User: How does this minibinder sit on its target, a CUB domain of the Drosophila cubilin homolog?

Target: CGGLLYADSTEQELASPGFPNGYEKYLQCNWTIVPRSPSMGGVLVSFVNFDLEQGPISVCLYDNLTVTTKDKGKDPQQTTLCGVKHNHEYRGKEYVNLLLRTDGSYSGRGFTLLYTSR

Starting binder: QPPPEELSEEEAAARLRELYEMVPHPRESLEEFARRVAAAGRRMGYEAFRRQEFGPGGSEEEVRAAYRQFLRNFAVVERYDRLVAAR

Co-folded model of the target and the binder:
Amino acid sequence: CGGLLYADSTEQELASPGFPNGYEKYLQCNWTIVPRSPSMGGVLVSFVNFDLEQGPISVCLYDNLTVTTKDKGKDPQQTTLCGVKHNHEYRGKEYVNLLLRTDGSYSGRGFTLLYTSR
Amino acid sequence: QPPPEELSEEEAAARLRELYEMVPHPRESLEEFARRVAAAGRRMGYEAFRRQEFGPGGSEEEVRAAYRQFLRNFAVVERYDRLVAAR
Repeated sequence: CGGLLYADSTEQELASPGFPNGYEKYLQCNWTIVPRSPSMGGVLVSFVNFDLEQGPISVCLYDNLTVTTKDKGKDPQQTTLCGVKHNHEYRGKEYVNLLLRTDGSYSGRGFTLLYTSR
Repeated sequence: QPPPEELSEEEAAARLRELYEMVPHPRESLEEFARRVAAAGRRMGYEAFRRQEFGPGGSEEEVRAAYRQFLRNFAVVERYDRLVAAR
């Protein structure tokens, strides 16, 4: 799981391994999404489904997805997600990186997202 | 009912155990749980919390209410962790 993905004007789908039946234990999946051409306006990631094991009090200790967005000339921003999420979107002019880490117990359904570049 | 900073170790443990039991499968001791949550949650400011929990959505009122609840729960975690460290 993981790898380099190229975003273009057509929306493309990415799903976590095992969606919707649940993800495996001890995953480390690293996706990097970049625009197919440097002239494009960057990468937009839109989560359609998101269901990871909830950590305590919104602290994602167990299963989590770390989303890193990078704009040229700026420091990357990171957001770490777990639990059930709705309508999350992330934009990175240079790239969007996704790091899925799962622990040794309980699984959620996983996630699906659409990525595109304009 | 008492504010988290006034809890005894036993009271803090009881409150923390309630939060611990909301997680589907306990994996560590209550002490390890508190230590890990305290370390990770210390970096959870309002903007990070907003992005994590609400993304682009949520009214200011909803986000602020949720963040206050986070801070109340986190204070219990920190209280317990501090008391354990002082043993």

Model: Binder L19, V23, F33, V37, F70, N73 and F74 surround the target's P56–I57 loop segment. Binder R27 pairs with target E53 and D103, and binder E53 with target K85. All structures and binding outcomes here are predictions, not measurements.

User: Take R27->P/F33->L/Q52->E/E53->Y. Besides those salt bridges, F33 touches target P56 and Q52 hydrogen-bonds to target S58's backbone.

Model: The variant badly underperforms its parent, the best design so far, in silico. No reliable pose emerges, perhaps because both bridging side chains disappear.

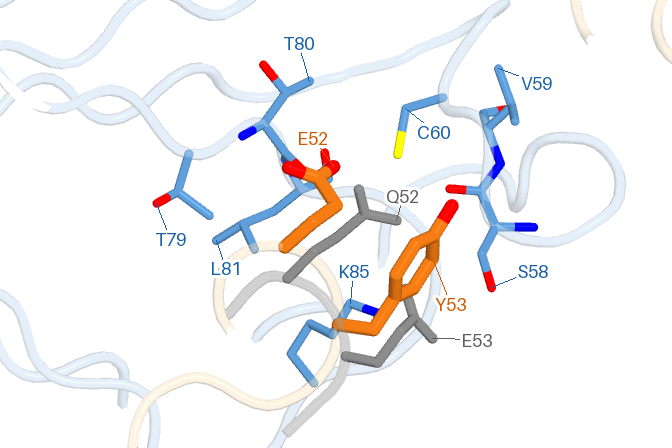
E53->Y/Q52->E overlaid on the parent's pose near target S58 and K85, with old side chains gray, new ones orange and target residues blue. Each close-up shows one of several predicted models, with close polar atoms joined by dashes; only those that persist from model to model count as bonds in the text.

User: What about L19->M/E28->F/F49->W/E53->L? L19 contacts target I57, E28 hydrogen-bonds to target Y62, F49 grazes target S58, and E53 pairs with target K85.

Model: Predicted binding is much weaker. Placement becomes uncertain, possibly because hydrophobic side chains cannot replace the two glutamates' polar bonds.

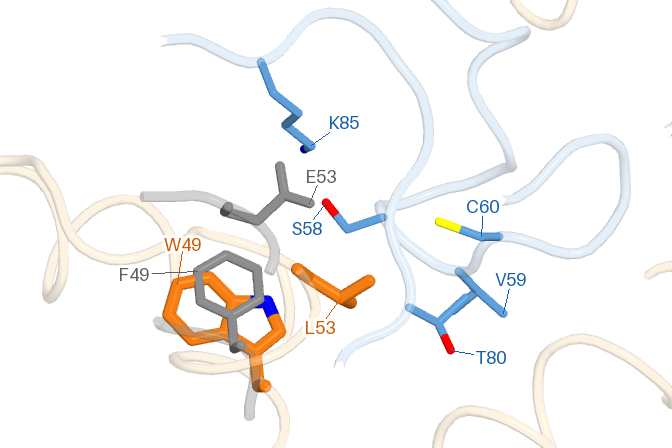
E53->L/F49->W on the parent's pose, near target S58 and K85.

User: And Y20->F/G41->A/P56->R? Y20 lacks steady contacts, G41 skims target V59, and binder P56 meets target N87.

Model: This is predicted to be strongly deleterious. No dependable pose forms; alanine may crowd a spot suited to glycine.

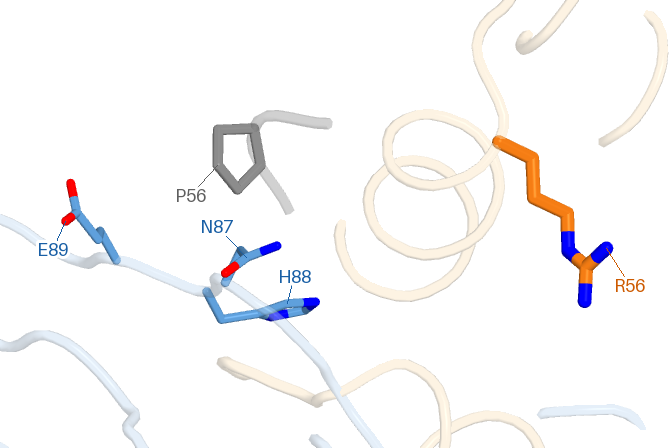
P56->R on the parent's pose, near target N87 and E89.

User: Next is P24->E/V37->F/F70->L. P24 rests on target Y106, while V37 and F70 contact target I57.

Model: It underperforms severely in silico. Docking is unresolved, though phenylalanine could overfill valine's space.

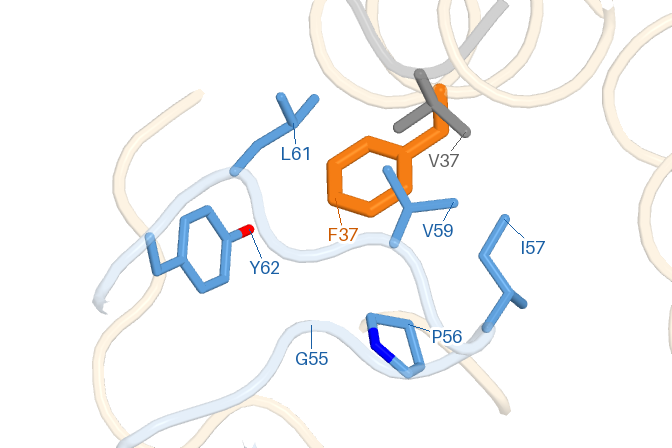
V37->F beside target P56 and I57.

User: How does M44->E/Q52->L/G55->Y/V77->I fare? M44 and V77 brush target S58 and I57; Q52 and G55 hydrogen-bond to target S58 and H88.

Model: The swaps are predicted to weaken binding greatly. The pose is unreliable, and losing glutamine's hydrogen bond may contribute.

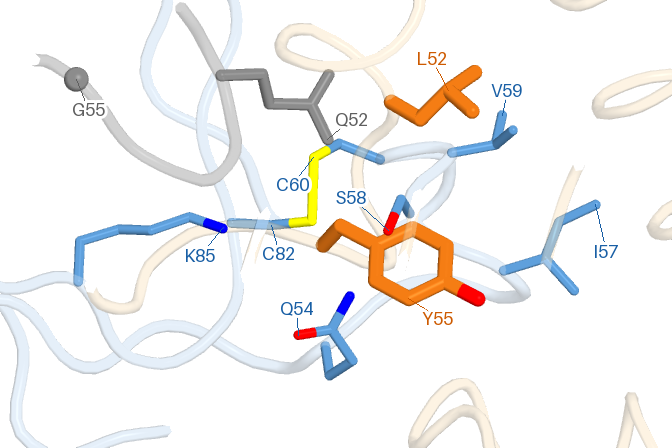
Q52->L/G55->Y on the parent's pose, near target S58 and K85.

User: Consider P24->R/G41->F/F54->Y. P24 touches target Y106; G41 and F54 graze target V59 and H88.

Model: Predicted binding drops sharply. No convincing complex appears, and position 41 may again lack room.

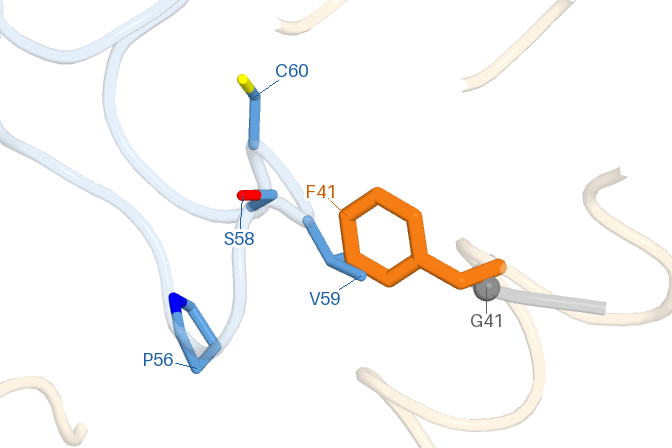
G41->F on the parent's pose, near target V59.

User: What of R27->V/F54->Q/F70->M? R27 also contacts target Y62 and S105, F54 skims target H88, and F70 meets target I57.

Model: In silico, it underperforms heavily. It finds no settled position, plausibly because valine lacks arginine's reach and charge.

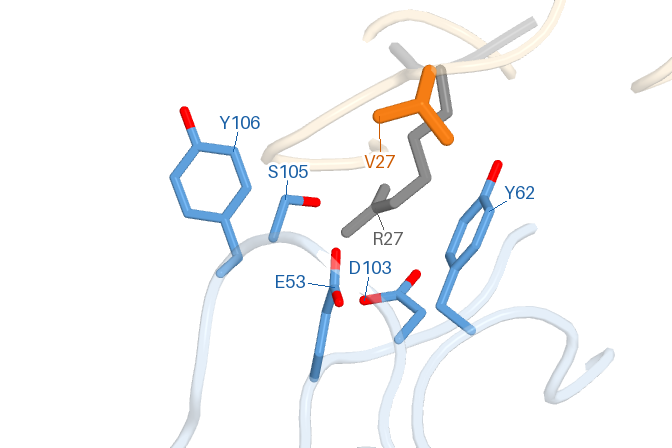
R27->V on the parent's pose, near target E53 and D103.

User: Now Y20->F/F33->V/R51->H. Y20 has no steady partner, F33 touches target P56, and R51 hydrogen-bonds to target T79.

Model: This outperforms the parent in silico and replaces it. F20 packs against target P56 and I57, V33 retains target P56, and H51 rests on target T79. Better hydrophobic coverage may outweigh R27's lost bridge to target E53, but no swap is isolated.

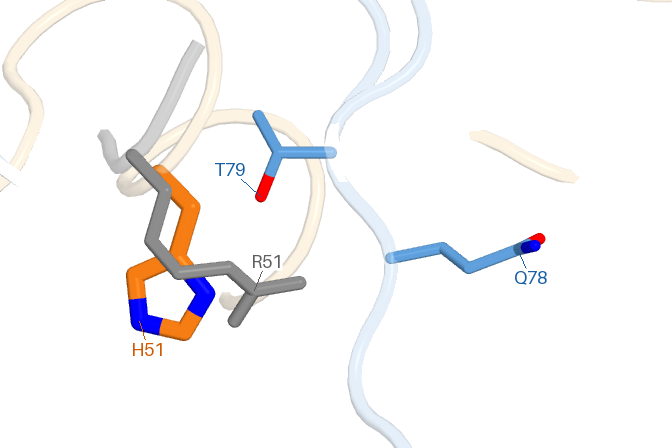
R51->H beside target Q78 and T79.

User: Then P24->K/E53->Y/N73->L? P24 brushes target Y106, E53 pairs with target K85, and N73 contacts target I57.

Model: Binding is predicted to be far weaker. The pose is uncertain, and tyrosine's inability to form that salt bridge is one possible cause.

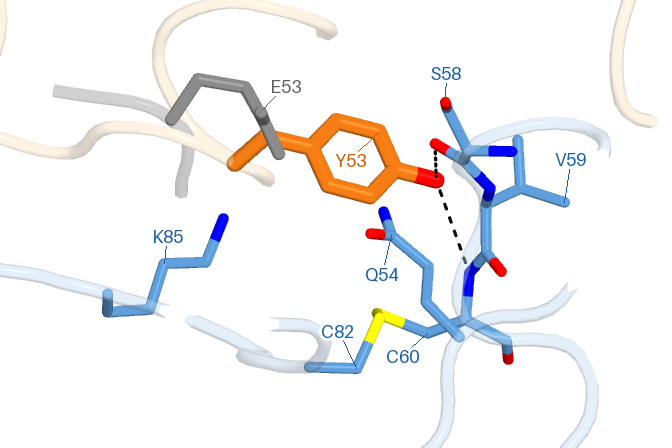
E53->Y near target S58 and K85.

User: And P26->I/H51->S/E53->S/G55->S? Their respective target partners are Y106, T79, K85 and, faintly, H88.

Model: The set is predicted to be highly deleterious. No trustworthy pose results; serine probably cannot replace glutamate opposite the lysine either.

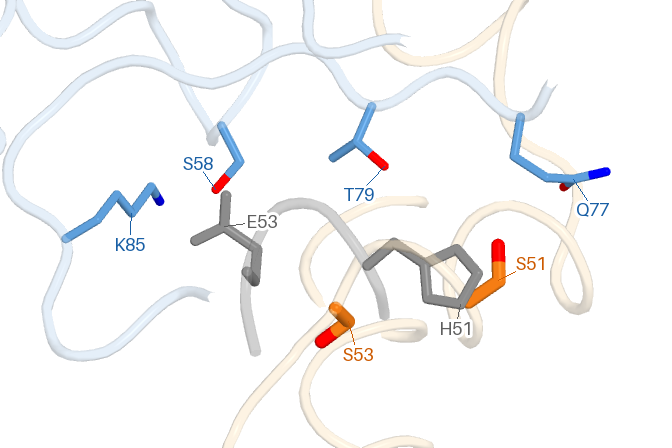
E53->S/H51->S on the parent's pose, near target T79 and K85.

User: What about R36->K/H51->R/P56->R/R79->Y? R36 packs on and hydrogen-bonds to target L61, H51 touches target T79, P56 grazes target E89, and R79 has no steady contact.

Model: These are predicted to strengthen binding, making this the parent. Restored R51 hydrogen-bonds to target Q77, T79 and, through backbone, Y90, which may explain the gain. R56 packs on target E89 despite nearby target R91's like charge. K36 keeps its packing, Y79 makes no steady contact, and R27 regains target E53.

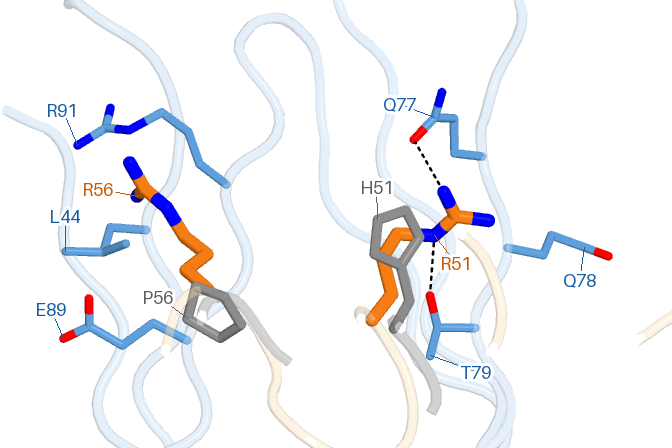
H51->R/P56->R near target Q77, T79, E89 and R91.

User: Next comes R27->F/Q52->N/E53->D. R27 engages target E53, Y62 and S105; Q52, target S58 and L81; E53, target K85 and H88.

Model: Predicted binding is far weaker. The pose shifts, F27 loses steady contact, N52 bonds to target T80 instead of S58, and D53 forms no salt bridge. Matching charge may not suffice without length.

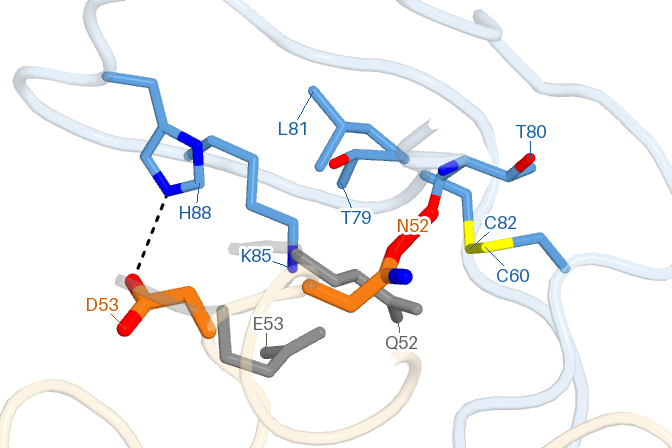
Q52->N/E53->D near target T80, K85 and H88.

User: How about E28->Q/E53->I/F74->Y? These residues engage target Y62, K85 and I57, respectively.

Model: The variant underperforms in silico. All three replacements only brush their partners, so the lost hydrogen bonds, salt bridge and packing could each matter.

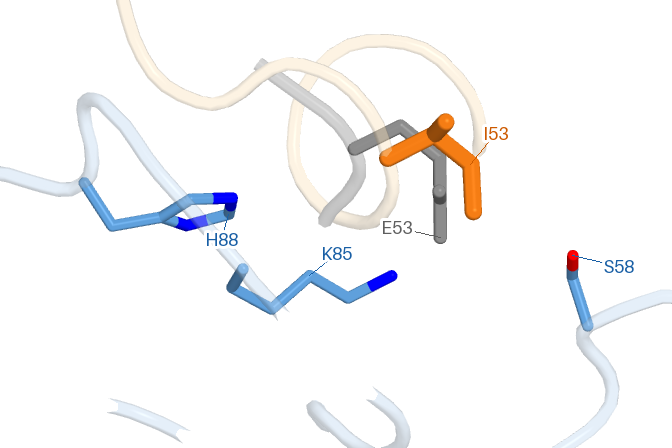
E53->I near target S58, K85 and H88.

User: Take F20->R/H25->R/K36->R/F54->P. F20 covers target P56 and I57, H25 lacks steady contacts, K36 meets target L61, and F54 skims target H88.

Model: A large weakening of binding is predicted. In a different pose, R25 pairs with target E53 and D103 and R36 meets target Y62, while R20 and P54 lack steady contacts. Charge probably suits the hydrophobic patch poorly.

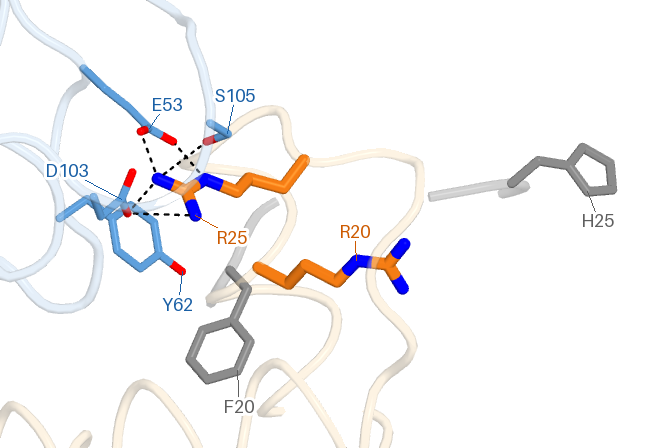
H25->R/F20->R with the old binder laid onto the new pose, showing target E53 and D103.

User: And F20->E/R51->H/G55->A/R56->A? F20 covers that patch, R51 bonds to target Q77, T79 and Y90, G55 grazes target H88, and R56 contacts target E89.

Model: It markedly underperforms in silico. A55 packs on target H88, but E20 and A56 lose steady contact and H51 scarcely reaches the target. Position 20 seems to reject either charge.

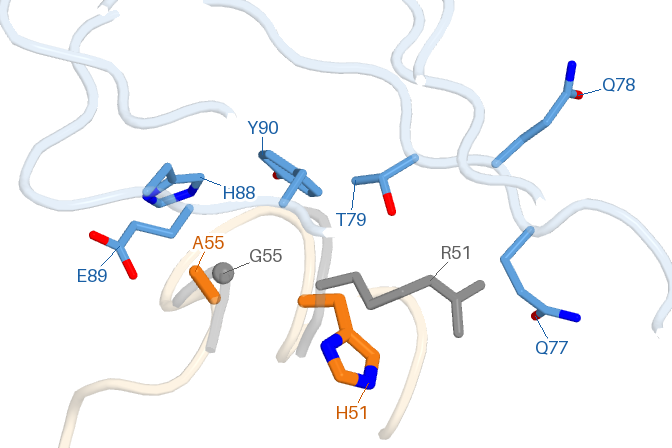
R51->H/G55->A near target T79, H88 and Y90.

User: What of R27->K/E28->M/A40->F/R51->Y? R27 pairs with target E53, E28 bonds to target Y62, A40 brushes target V59, and R51 bonds to the target's strands.

Model: The combination is predicted to be deleterious. K27 bridges to target E53 and D103, M28 and F40 pack on target L61, and Y51 lies against target T79 and Y90. Extra packing apparently cannot repay the lost hydrogen bonds.

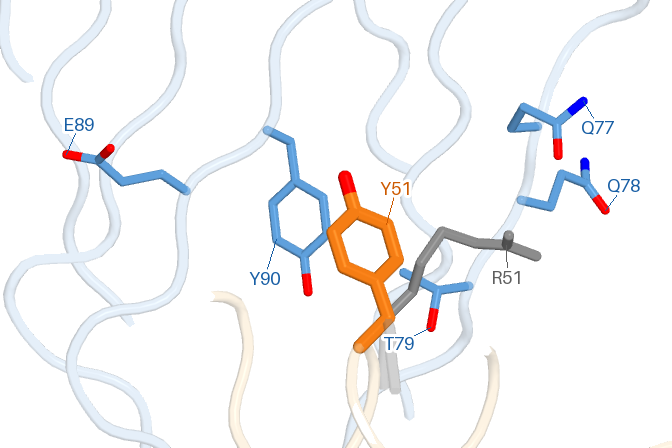
R51->Y near target T79 and Y90.

User: Consider L19->V/G41->N/R51->H. L19 and G41 skim target I57 and V59, while R51 makes those strand bonds.

Model: Predicted binding falls steeply. V19 packs on target I57, but N41 has no steady contact, H51 loses the bonds, and R27's bridge disappears. Since H51 appears in an earlier improvement, replacing G41 may share the blame.

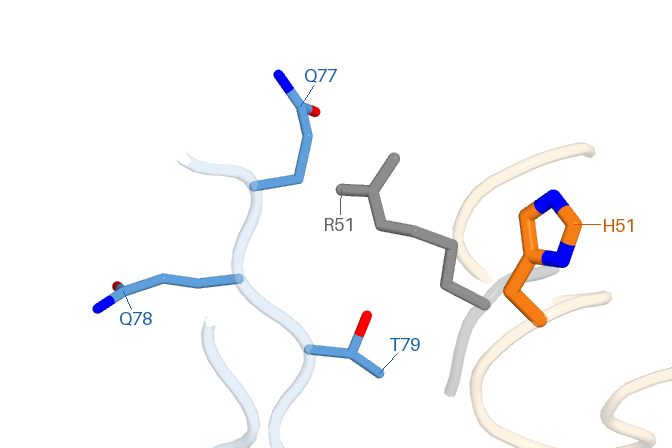
R51->H near target Q77 and T79.

User: How does E21->P/E28->M/V33->I do? E21 lacks steady contacts, E28 bonds to target Y62, and V33 touches target P56.

Model: It is predicted to be neutral, so the parent stays. P21 packs on target Q54, G55 and P56, M28 rests on target Y62, and I33 makes only glancing contacts. New packing may offset the loss of E28's bond and R27's bridge.

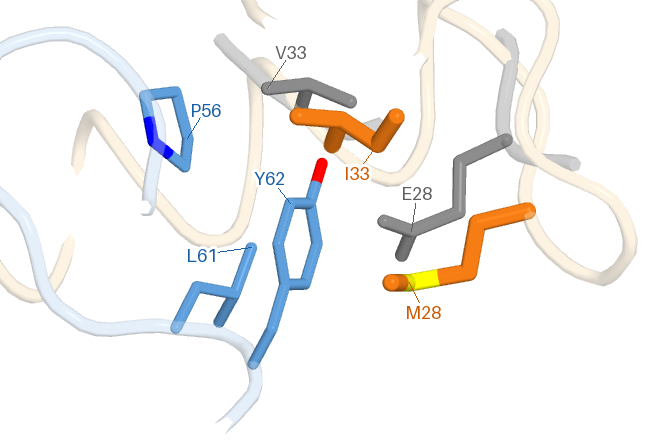
V33->I/E28->M near target P56, L61 and Y62.

User: Which design is best overall?

Model: The one carrying Y20->F/F33->V/R36->K/P56->R/R79->Y, with a confidently modelled interface and far stronger predicted binding than the start.

Final binder: QPPPEELSEEEAAARLRELFEMVPHPRESLEEVARKVAAAGRRMGYEAFRRQEFGRGGSEEEVRAAYRQFLRNFAVVEYYDRLVAAR

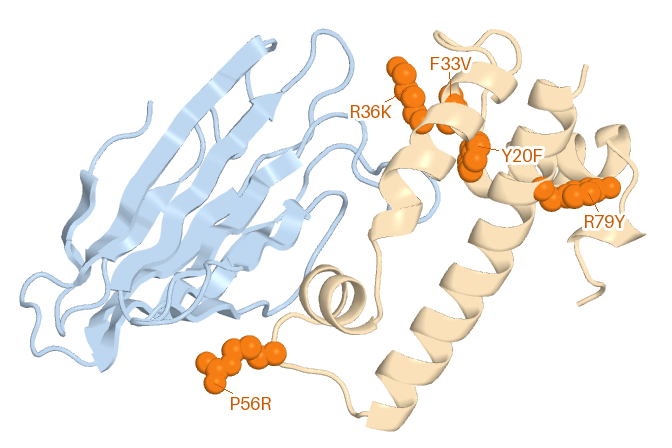
The final complex, target pale blue and binder pale orange, with changed side chains as orange spheres.

User: What does this target want from a binder?

Model: The predictions favor a largely hydrophobic cover over target P56 and I57, supplied by binder F20, V33, V37, F70 and F74 alongside N73. Around it they favor long polar side chains: binder R51 for target Q77 and T79, binder Q52 for target S58's backbone, binder E53 for target K85, and a positive residue at binder 27 for target E53. Binder 28 appears to accept either hydrogen bonding or packing with target Y62.

They disfavor charge at binder 20, anything larger than glycine at 41 or 55, and replacing binder Q52 or E53. Because swaps always come in groups, these preferences remain inferences.